# Minibinder variants against an actinomycete ketosteroid isomerase-like protein

The target was a ketosteroid isomerase-like protein from Actinomycetes.

Target sequence: MSDYSPMPTEPENIPAALMERFNSGQADAMMGLYEEGAVFVTNSGVAVSDPADIRRELESFLALRLPMKAHARHLIVSGDIALILLDWELEGTGPNGQHVHLKGSATDIAHRGVDGRWRYRIDNPYGTRFREQY

Starting binder sequence: PSGAERAEILRQMRNLKAGYKALMAELGSKLKTAEAMLKESDPELYQEVKDELYNLMGIAESAYKTKRAELRAML

Here is the predicted structure of the unmutated complex.
Amino acid sequence: MSDYSPMPTEPENIPAALMERFNSGQADAMMGLYEEGAVFVTNSGVAVSDPADIRRELESFLALRLPMKAHARHLIVSGDIALILLDWELEGTGPNGQHVHLKGSATDIAHRGVDGRWRYRIDNPYGTRFREQY
Amino acid sequence: PSGAERAEILRQMRNLKAGYKALMAELGSKLKTAEAMLKESDPELYQEVKDELYNLMGIAESAYKTKRAELRAML
Repeated sequence: MSDYSPMPTEPENIPAALMERFNSGQADAMMGLYEEGAVFVTNSGVAVSDPADIRRELESFLALRLPMKAHARHLIVSGDIALILLDWELEGTGPNGQHVHLKGSATDIAHRGVDGRWRYRIDNPYGTRFREQY
Repeated sequence: PSGAERAEILRQMRNLKAGYKALMAELGSKLKTAEAMLKESDPELYQEVKDELYNLMGIAESAYKTKRAELRAML
């Protein structure tokens, strides 16, 4: 039984869905954020689209076992496509006892599917502003 | 590959191209919306959104070309 909500029918609720699924720690929950054919952009600017590669990227974030805080700064919605500018942050003590402070300003594209639910078409967690800071 | 396998790969390539073109059209539409909504009222945010949309266009193109090349290699 899942411990997270279905993907939202309103695009302004995408950040809450992201936080809920990330904070569940479950990779399967995170994969549900993405529509078929979605693209994930790594911190070096490399676009990956194979679901196994996307899962691997998400698992690296989840392995930190830190809660995500996120808020959308701006949302542009027309038709079934939304542009989302979202600031996010992971901070705390990592699994090796090290202090971790990871953050980004995502620029994402979400799409409203035939089921009426919004999912990422492009997940771009660093945009251009935070890429290669680490 | 079999005739059926080749036909499926070609179908995937057609769908990939159609999706790419639709995404690029929507990114262009978002540029126009950002100009209308932000250019005068919040020029700093407008510039950020514009830069990020151009970056997203490059990402979409790169992802499309990579997947197209993978499918083409299967023919």

All structures and binding outcomes here are computed predictions, with no experimental measurements behind them.

1. The first mutant carried arginine in place of Glu52, a residue on the binder's second helix that lay against target Thr107, Gly127 and Thr128 and hydrogen-bonded to Thr128. It ranked far worse than the starting design, which remained the current lead. No reliable binding mode emerged, possibly because arginine was too long for the site or its positive charge was unsuitable.

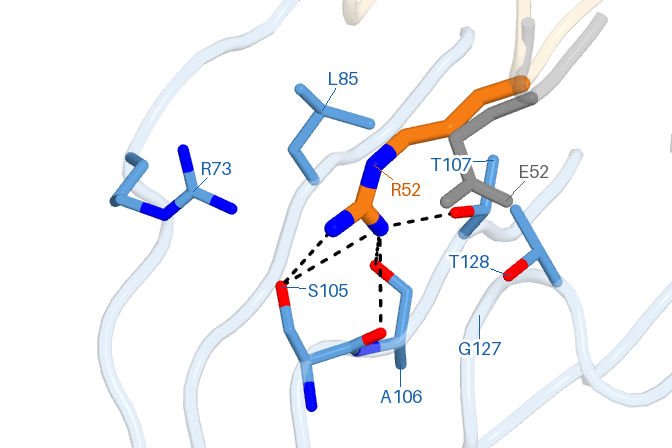
Arginine (new side chain, orange) in place of Glu52 (old, gray), with target residues including Thr107, Gly127 and Thr128 in blue. In every panel, a dashed line is a polar contact in that particular model; the text counts only contacts that most of the models share.

2. Isoleucine was tried in place of Asn55, which rested on target Thr128. The edit was predicted to be highly deleterious. The binder could not be placed with confidence, suggesting that a branched, nonpolar side chain suited this polar neighbour poorly.

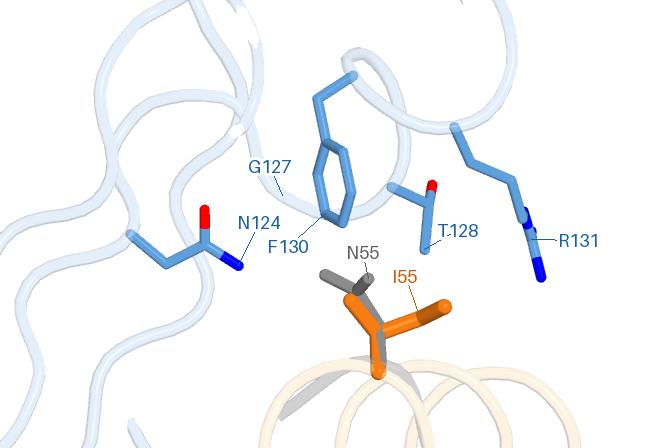
Isoleucine in place of Asn55, near target Asn124, Thr128 and Arg131.

3. This mutant had valine in place of Leu53, a second-helix residue in contact with target Leu83. The change was predicted to be neutral and was not kept. The shorter valine only grazed Leu83, but binder Lys30 now reached that residue and may have compensated.

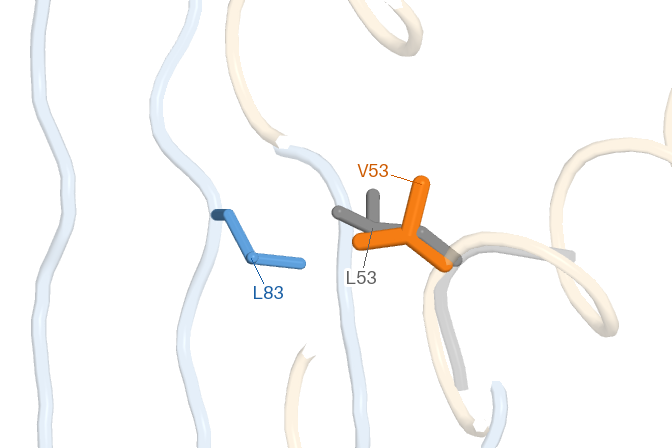
Valine in place of Leu53, beside target Leu83.

4. Histidine was put in place of Ile59, which sat against target Val41 farther along the second helix. The mutant ranked far worse. Its placement on the target was uncertain; a polar ring was probably a poor substitute in an aliphatic contact.

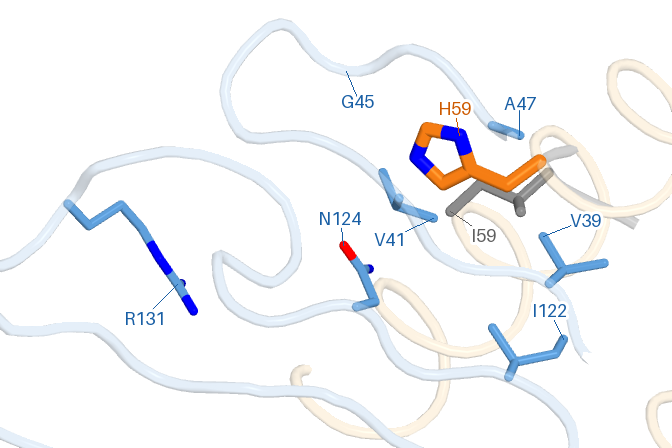
Histidine in place of Ile59, near target Val39, Val41 and Ile122.

5. Histidine in place of Asn55 altered the side chain resting on target Thr128. The modelled interface deteriorated. Histidine still contacted Thr128, so the contacts did not explain the loss, although this result and the isoleucine result both fitted a preference for a small polar residue.

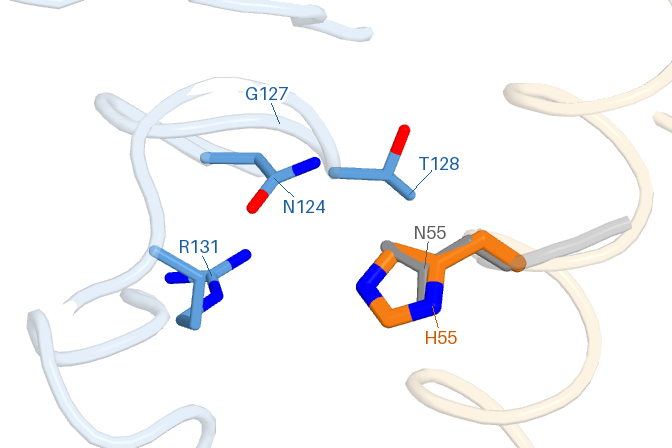
Histidine in place of Asn55, with target Gly127, Thr128 and Arg131.

6. Alanine was introduced in place of Val49, a second-helix residue that leaned on target Leu85. This was predicted to be very harmful. No dependable complex was obtained, perhaps because alanine was too small to cover the hydrophobic surface of the target's strands.

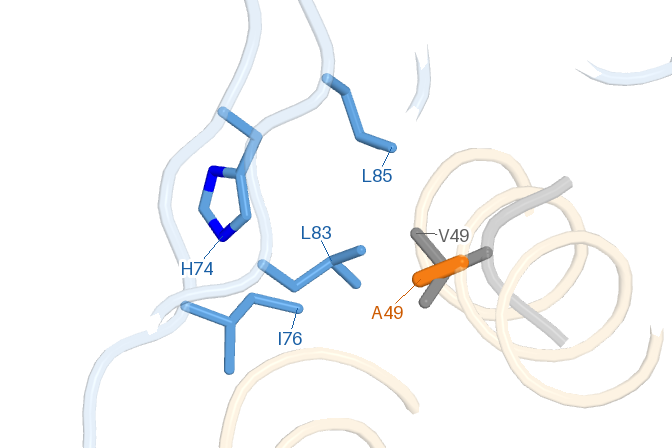
Alanine in place of Val49, facing target Ile76, Leu83 and Leu85.

7. The next mutant carried alanine in place of Glu52, which touched target Thr107 and Gly127 and hydrogen-bonded to the side chain and backbone of target Thr128. It ranked far better and became the current lead. Ala52 touched only Thr107. Elsewhere, binder Lys30, Val49 and Ile59 gained contacts with target Ala82, Ile76 and Asn124, respectively, while binder Thr33 left Ile76 and binder Leu38 left target His74. Given the arginine result, a small side chain probably let the helix settle more favorably, outweighing the lost hydrogen bonds.

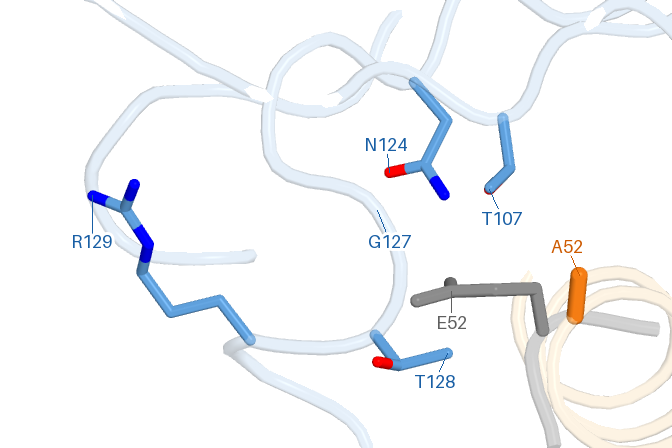
Alanine in place of Glu52, with target Thr107, Gly127 and Thr128.

8. Glutamine was tried in place of Lys67, which lay late in the second helix and made no consistent contact with the target. The ranking was essentially unchanged, and the current lead stood. Gln67 brushed target Gly37, Val39 and Ser49, and binder Leu38 regained target His74, contacts that were apparently too marginal to matter.

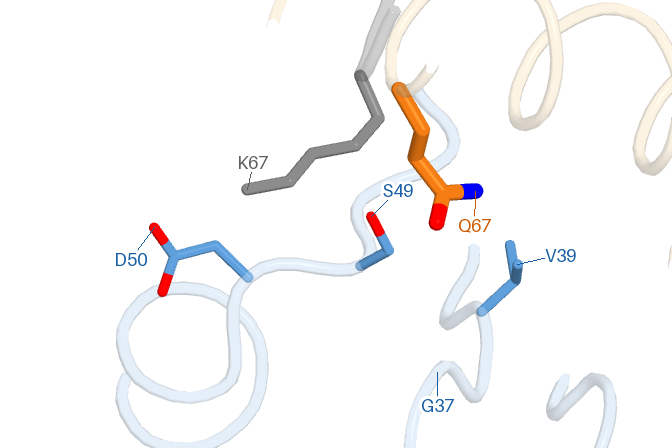
Glutamine in place of Lys67, near target Gly37, Val39 and Ser49.

9. Arginine was put in place of Glu48, a second-helix residue that formed a salt bridge with target Arg73 and lay against target Leu85. The edit was predicted to be strongly deleterious. No trustworthy binding mode remained, most likely because the charge reversal turned attraction to Arg73 into repulsion.

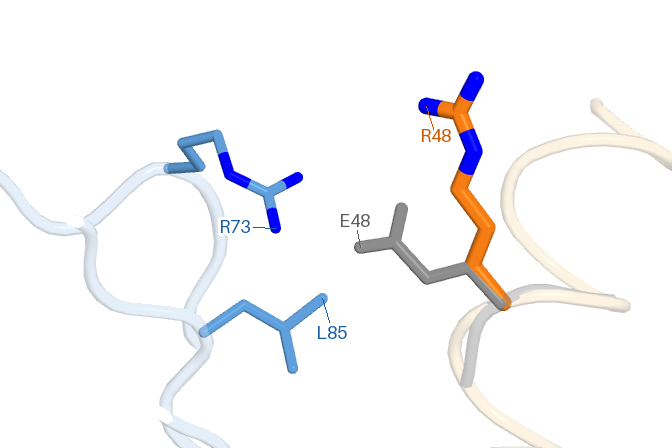
Arginine in place of Glu48, overlaid on the earlier design's pose, with target Arg73 and Leu85.

10. Serine in place of Lys67 shortened a side chain that had no steady partner on the target. It was predicted to be harmless but was not carried forward. Ser67 hydrogen-bonded to target Ser49; at the rim of an interface, such a bond may gain little over bonding to water.

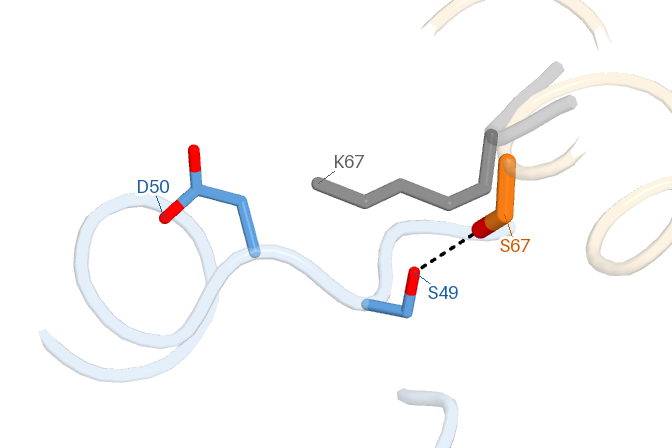
Serine in place of Lys67, beside target Ser49 and Asp50.

11. On the binder's first helix, glutamate was introduced in place of Leu23, which lay against target Arg121 and Ile122. This mutant ranked far worse than the current lead. It could not be positioned reliably despite the prospect of pairing with Arg121, suggesting that nonpolar contact mattered more here than complementary charge.

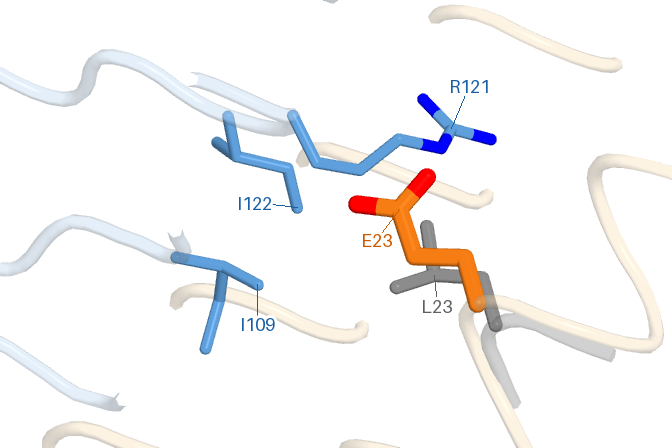
Glutamate in place of Leu23, overlaid on the earlier design's pose, with target Ile109, Arg121 and Ile122.

12. Lysine was tried in place of Gly58, a second-helix residue that just reached target Tyr134. The modelled interface deteriorated sharply. Lys58 found no stable partner. Binder Ile59 and Ser62 lost Tyr134 and binder Val49 lost target Ile76, although Ile59 gained target Ile122. The long, charged side chain may have displaced the tyrosine and shifted the helix.

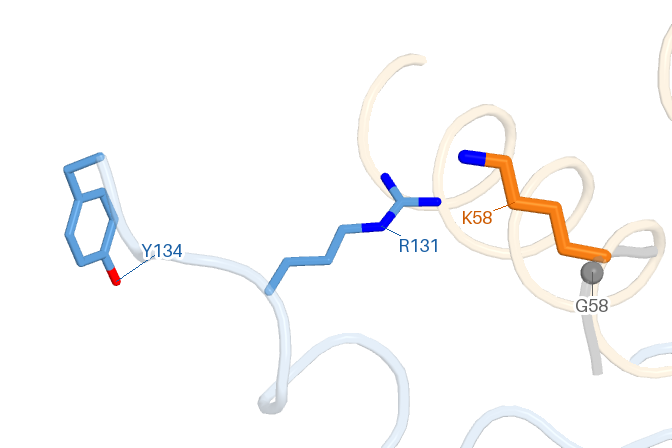
Lysine in place of Gly58, near target Arg131 and Tyr134.

13. This mutant had asparagine in place of Leu56, which projected from the second helix onto target Ile109 and Ile122. It ranked about level with the current lead and was not adopted. Asn56 kept those contacts and hydrogen-bonded to the backbone of target Thr107. Binder Ala52 gained target Leu83, and target Tyr134 lost binder Ser62 but gained binder Asn55. The hydrogen bond may have offset the cost of a polar group in hydrophobic surroundings.

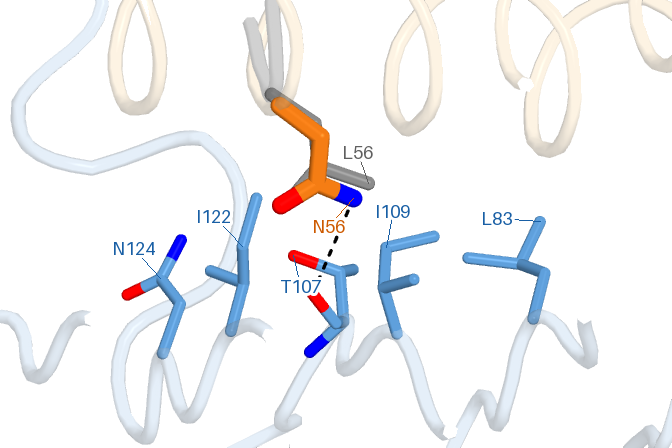
Asparagine in place of Leu56, with target Thr107, Ile109 and Ile122.

14. Leucine was put in place of Lys30, a first-helix residue that contacted target Ile76, Val77, Ile81 and Ala82 and hydrogen-bonded to target Ser78 and the backbone of Ser78 and Ile81. The modelled interface improved, and this mutant became the current lead. Leu30 lay against all of these residues and target Leu83. Binder Ser29 and Thr33 now hydrogen-bonded to Ser78, and Thr33 regained Ile76. Leucine probably matched this largely hydrophobic patch better, while its neighbours satisfied the serine.

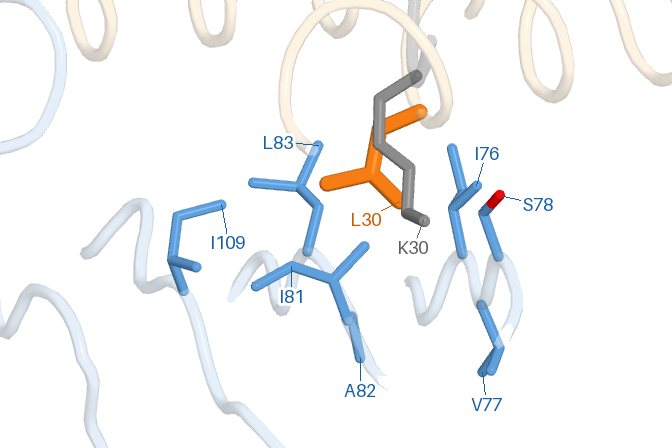
Leucine in place of Lys30, among target Ile76, Ser78, Ile81 and Leu83.

15. Lysine was introduced in place of Glu48, the salt-bridge partner of target Arg73 and a neighbour of target Leu85. The change was predicted to be very harmful. The binder adopted a different pose in which Lys48 only skimmed target Ile81. As with arginine, repulsion from Arg73 was the likely cause.

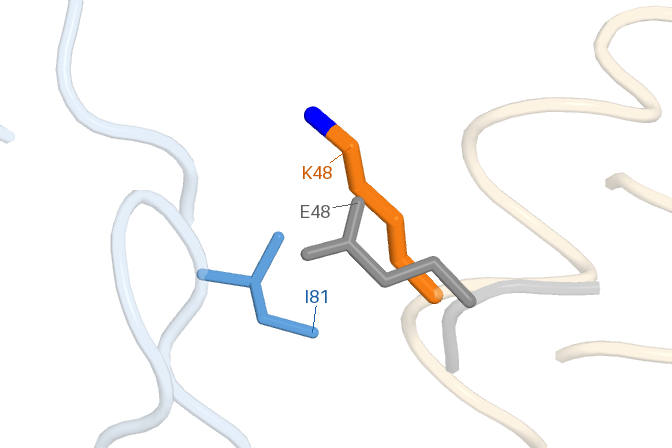
Lysine in place of Glu48, with the old binder overlaid on the new pose and target Ile81 drawn.

16. Isoleucine was tried in place of Val49, which in the current lead contacted target Ile76 and Leu83. The edit was predicted to be neutral, and valine was retained. Ile49 kept the same partners, while binder Thr33 lost its hydrogen bond to target Ser78. Taken with the alanine result, this suggested that valine's bulk was needed and that an extra carbon added little.

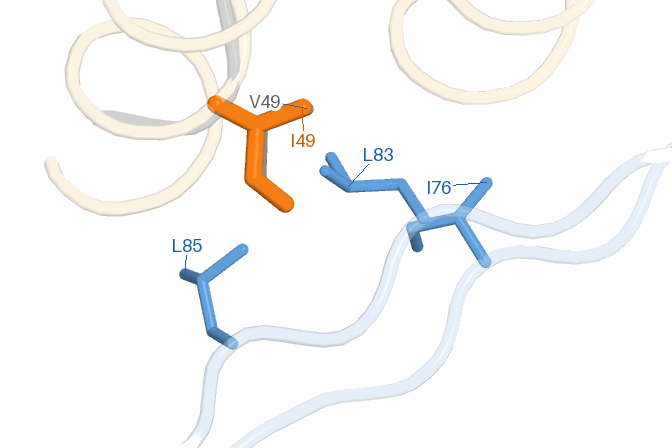
Isoleucine in place of Val49, facing target Ile76, Leu83 and Leu85.

17. Isoleucine was put in place of Glu48, which paired with target Arg73 and rested on target Leu85. The mutant ranked worse. Ile48 had no salt bridge and scarcely reached Leu85, and binder Ile59 and Ser62 lost target Tyr134. The penalty was milder than with arginine or lysine, consistent with losing an attraction without adding a repulsion.

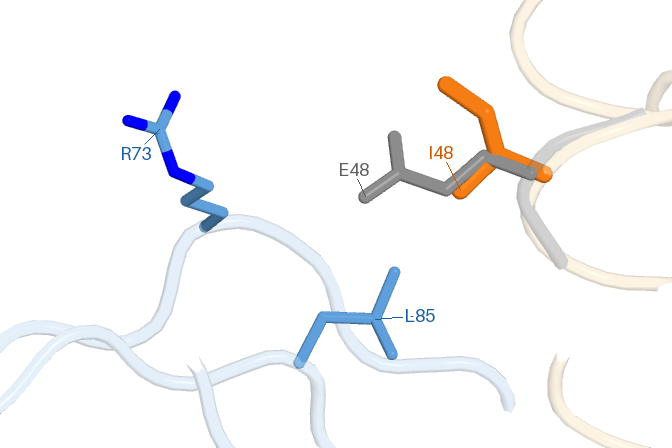
Isoleucine in place of Glu48, beside target Arg73 and Leu85.

The best design overall carried alanine in place of Glu52 and leucine in place of Lys30. It ranked far better than the starting design, and its interface was predicted with confidence.

Final binder sequence: PSGAERAEILRQMRNLKAGYKALMAELGSLLKTAEAMLKESDPELYQEVKDALYNLMGIAESAYKTKRAELRAML

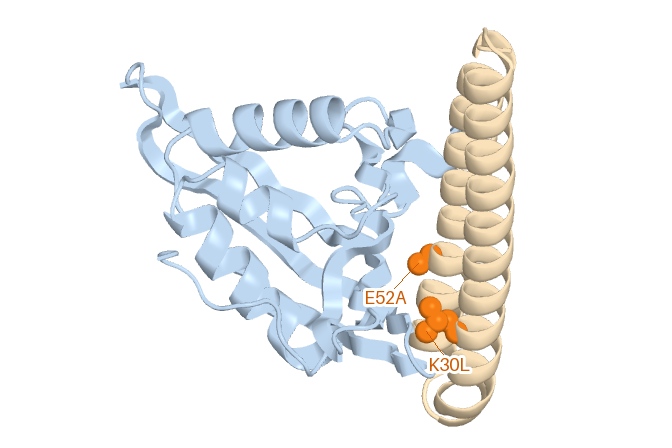
The final complex, with the target in pale blue, the binder in pale orange and the altered side chains, Leu30 and Ala52, as orange spheres.

The predictions favored a binder that covered the target's hydrophobic strands with aliphatic side chains from two helices. On the first helix, this meant Leu30 on the patch around target Ile76, Ile81 and Leu83, and Leu23 against target Arg121 and Ile122, with binder Ser29 and Thr33 hydrogen-bonding to target Ser78. On the second, it meant valine or isoleucine at position 49 against target Ile76 and Leu83, and Ile59 against target Val41. That helix also did best with a small residue at 52 facing target Thr107, glutamate at 48 opposite target Arg73, asparagine at 55 beside target Thr128, and glycine at 58 near target Tyr134.

Among the other binder positions, 53 tolerated valine, 56 tolerated asparagine, and 67 accepted glutamine or serine, all without predicted gain. The predictions disfavored removing or, especially, reversing the charge at 48, long charged side chains at 52 or 58, isoleucine or histidine at 55, alanine at 49, and charged or polar replacements at 23 and 59.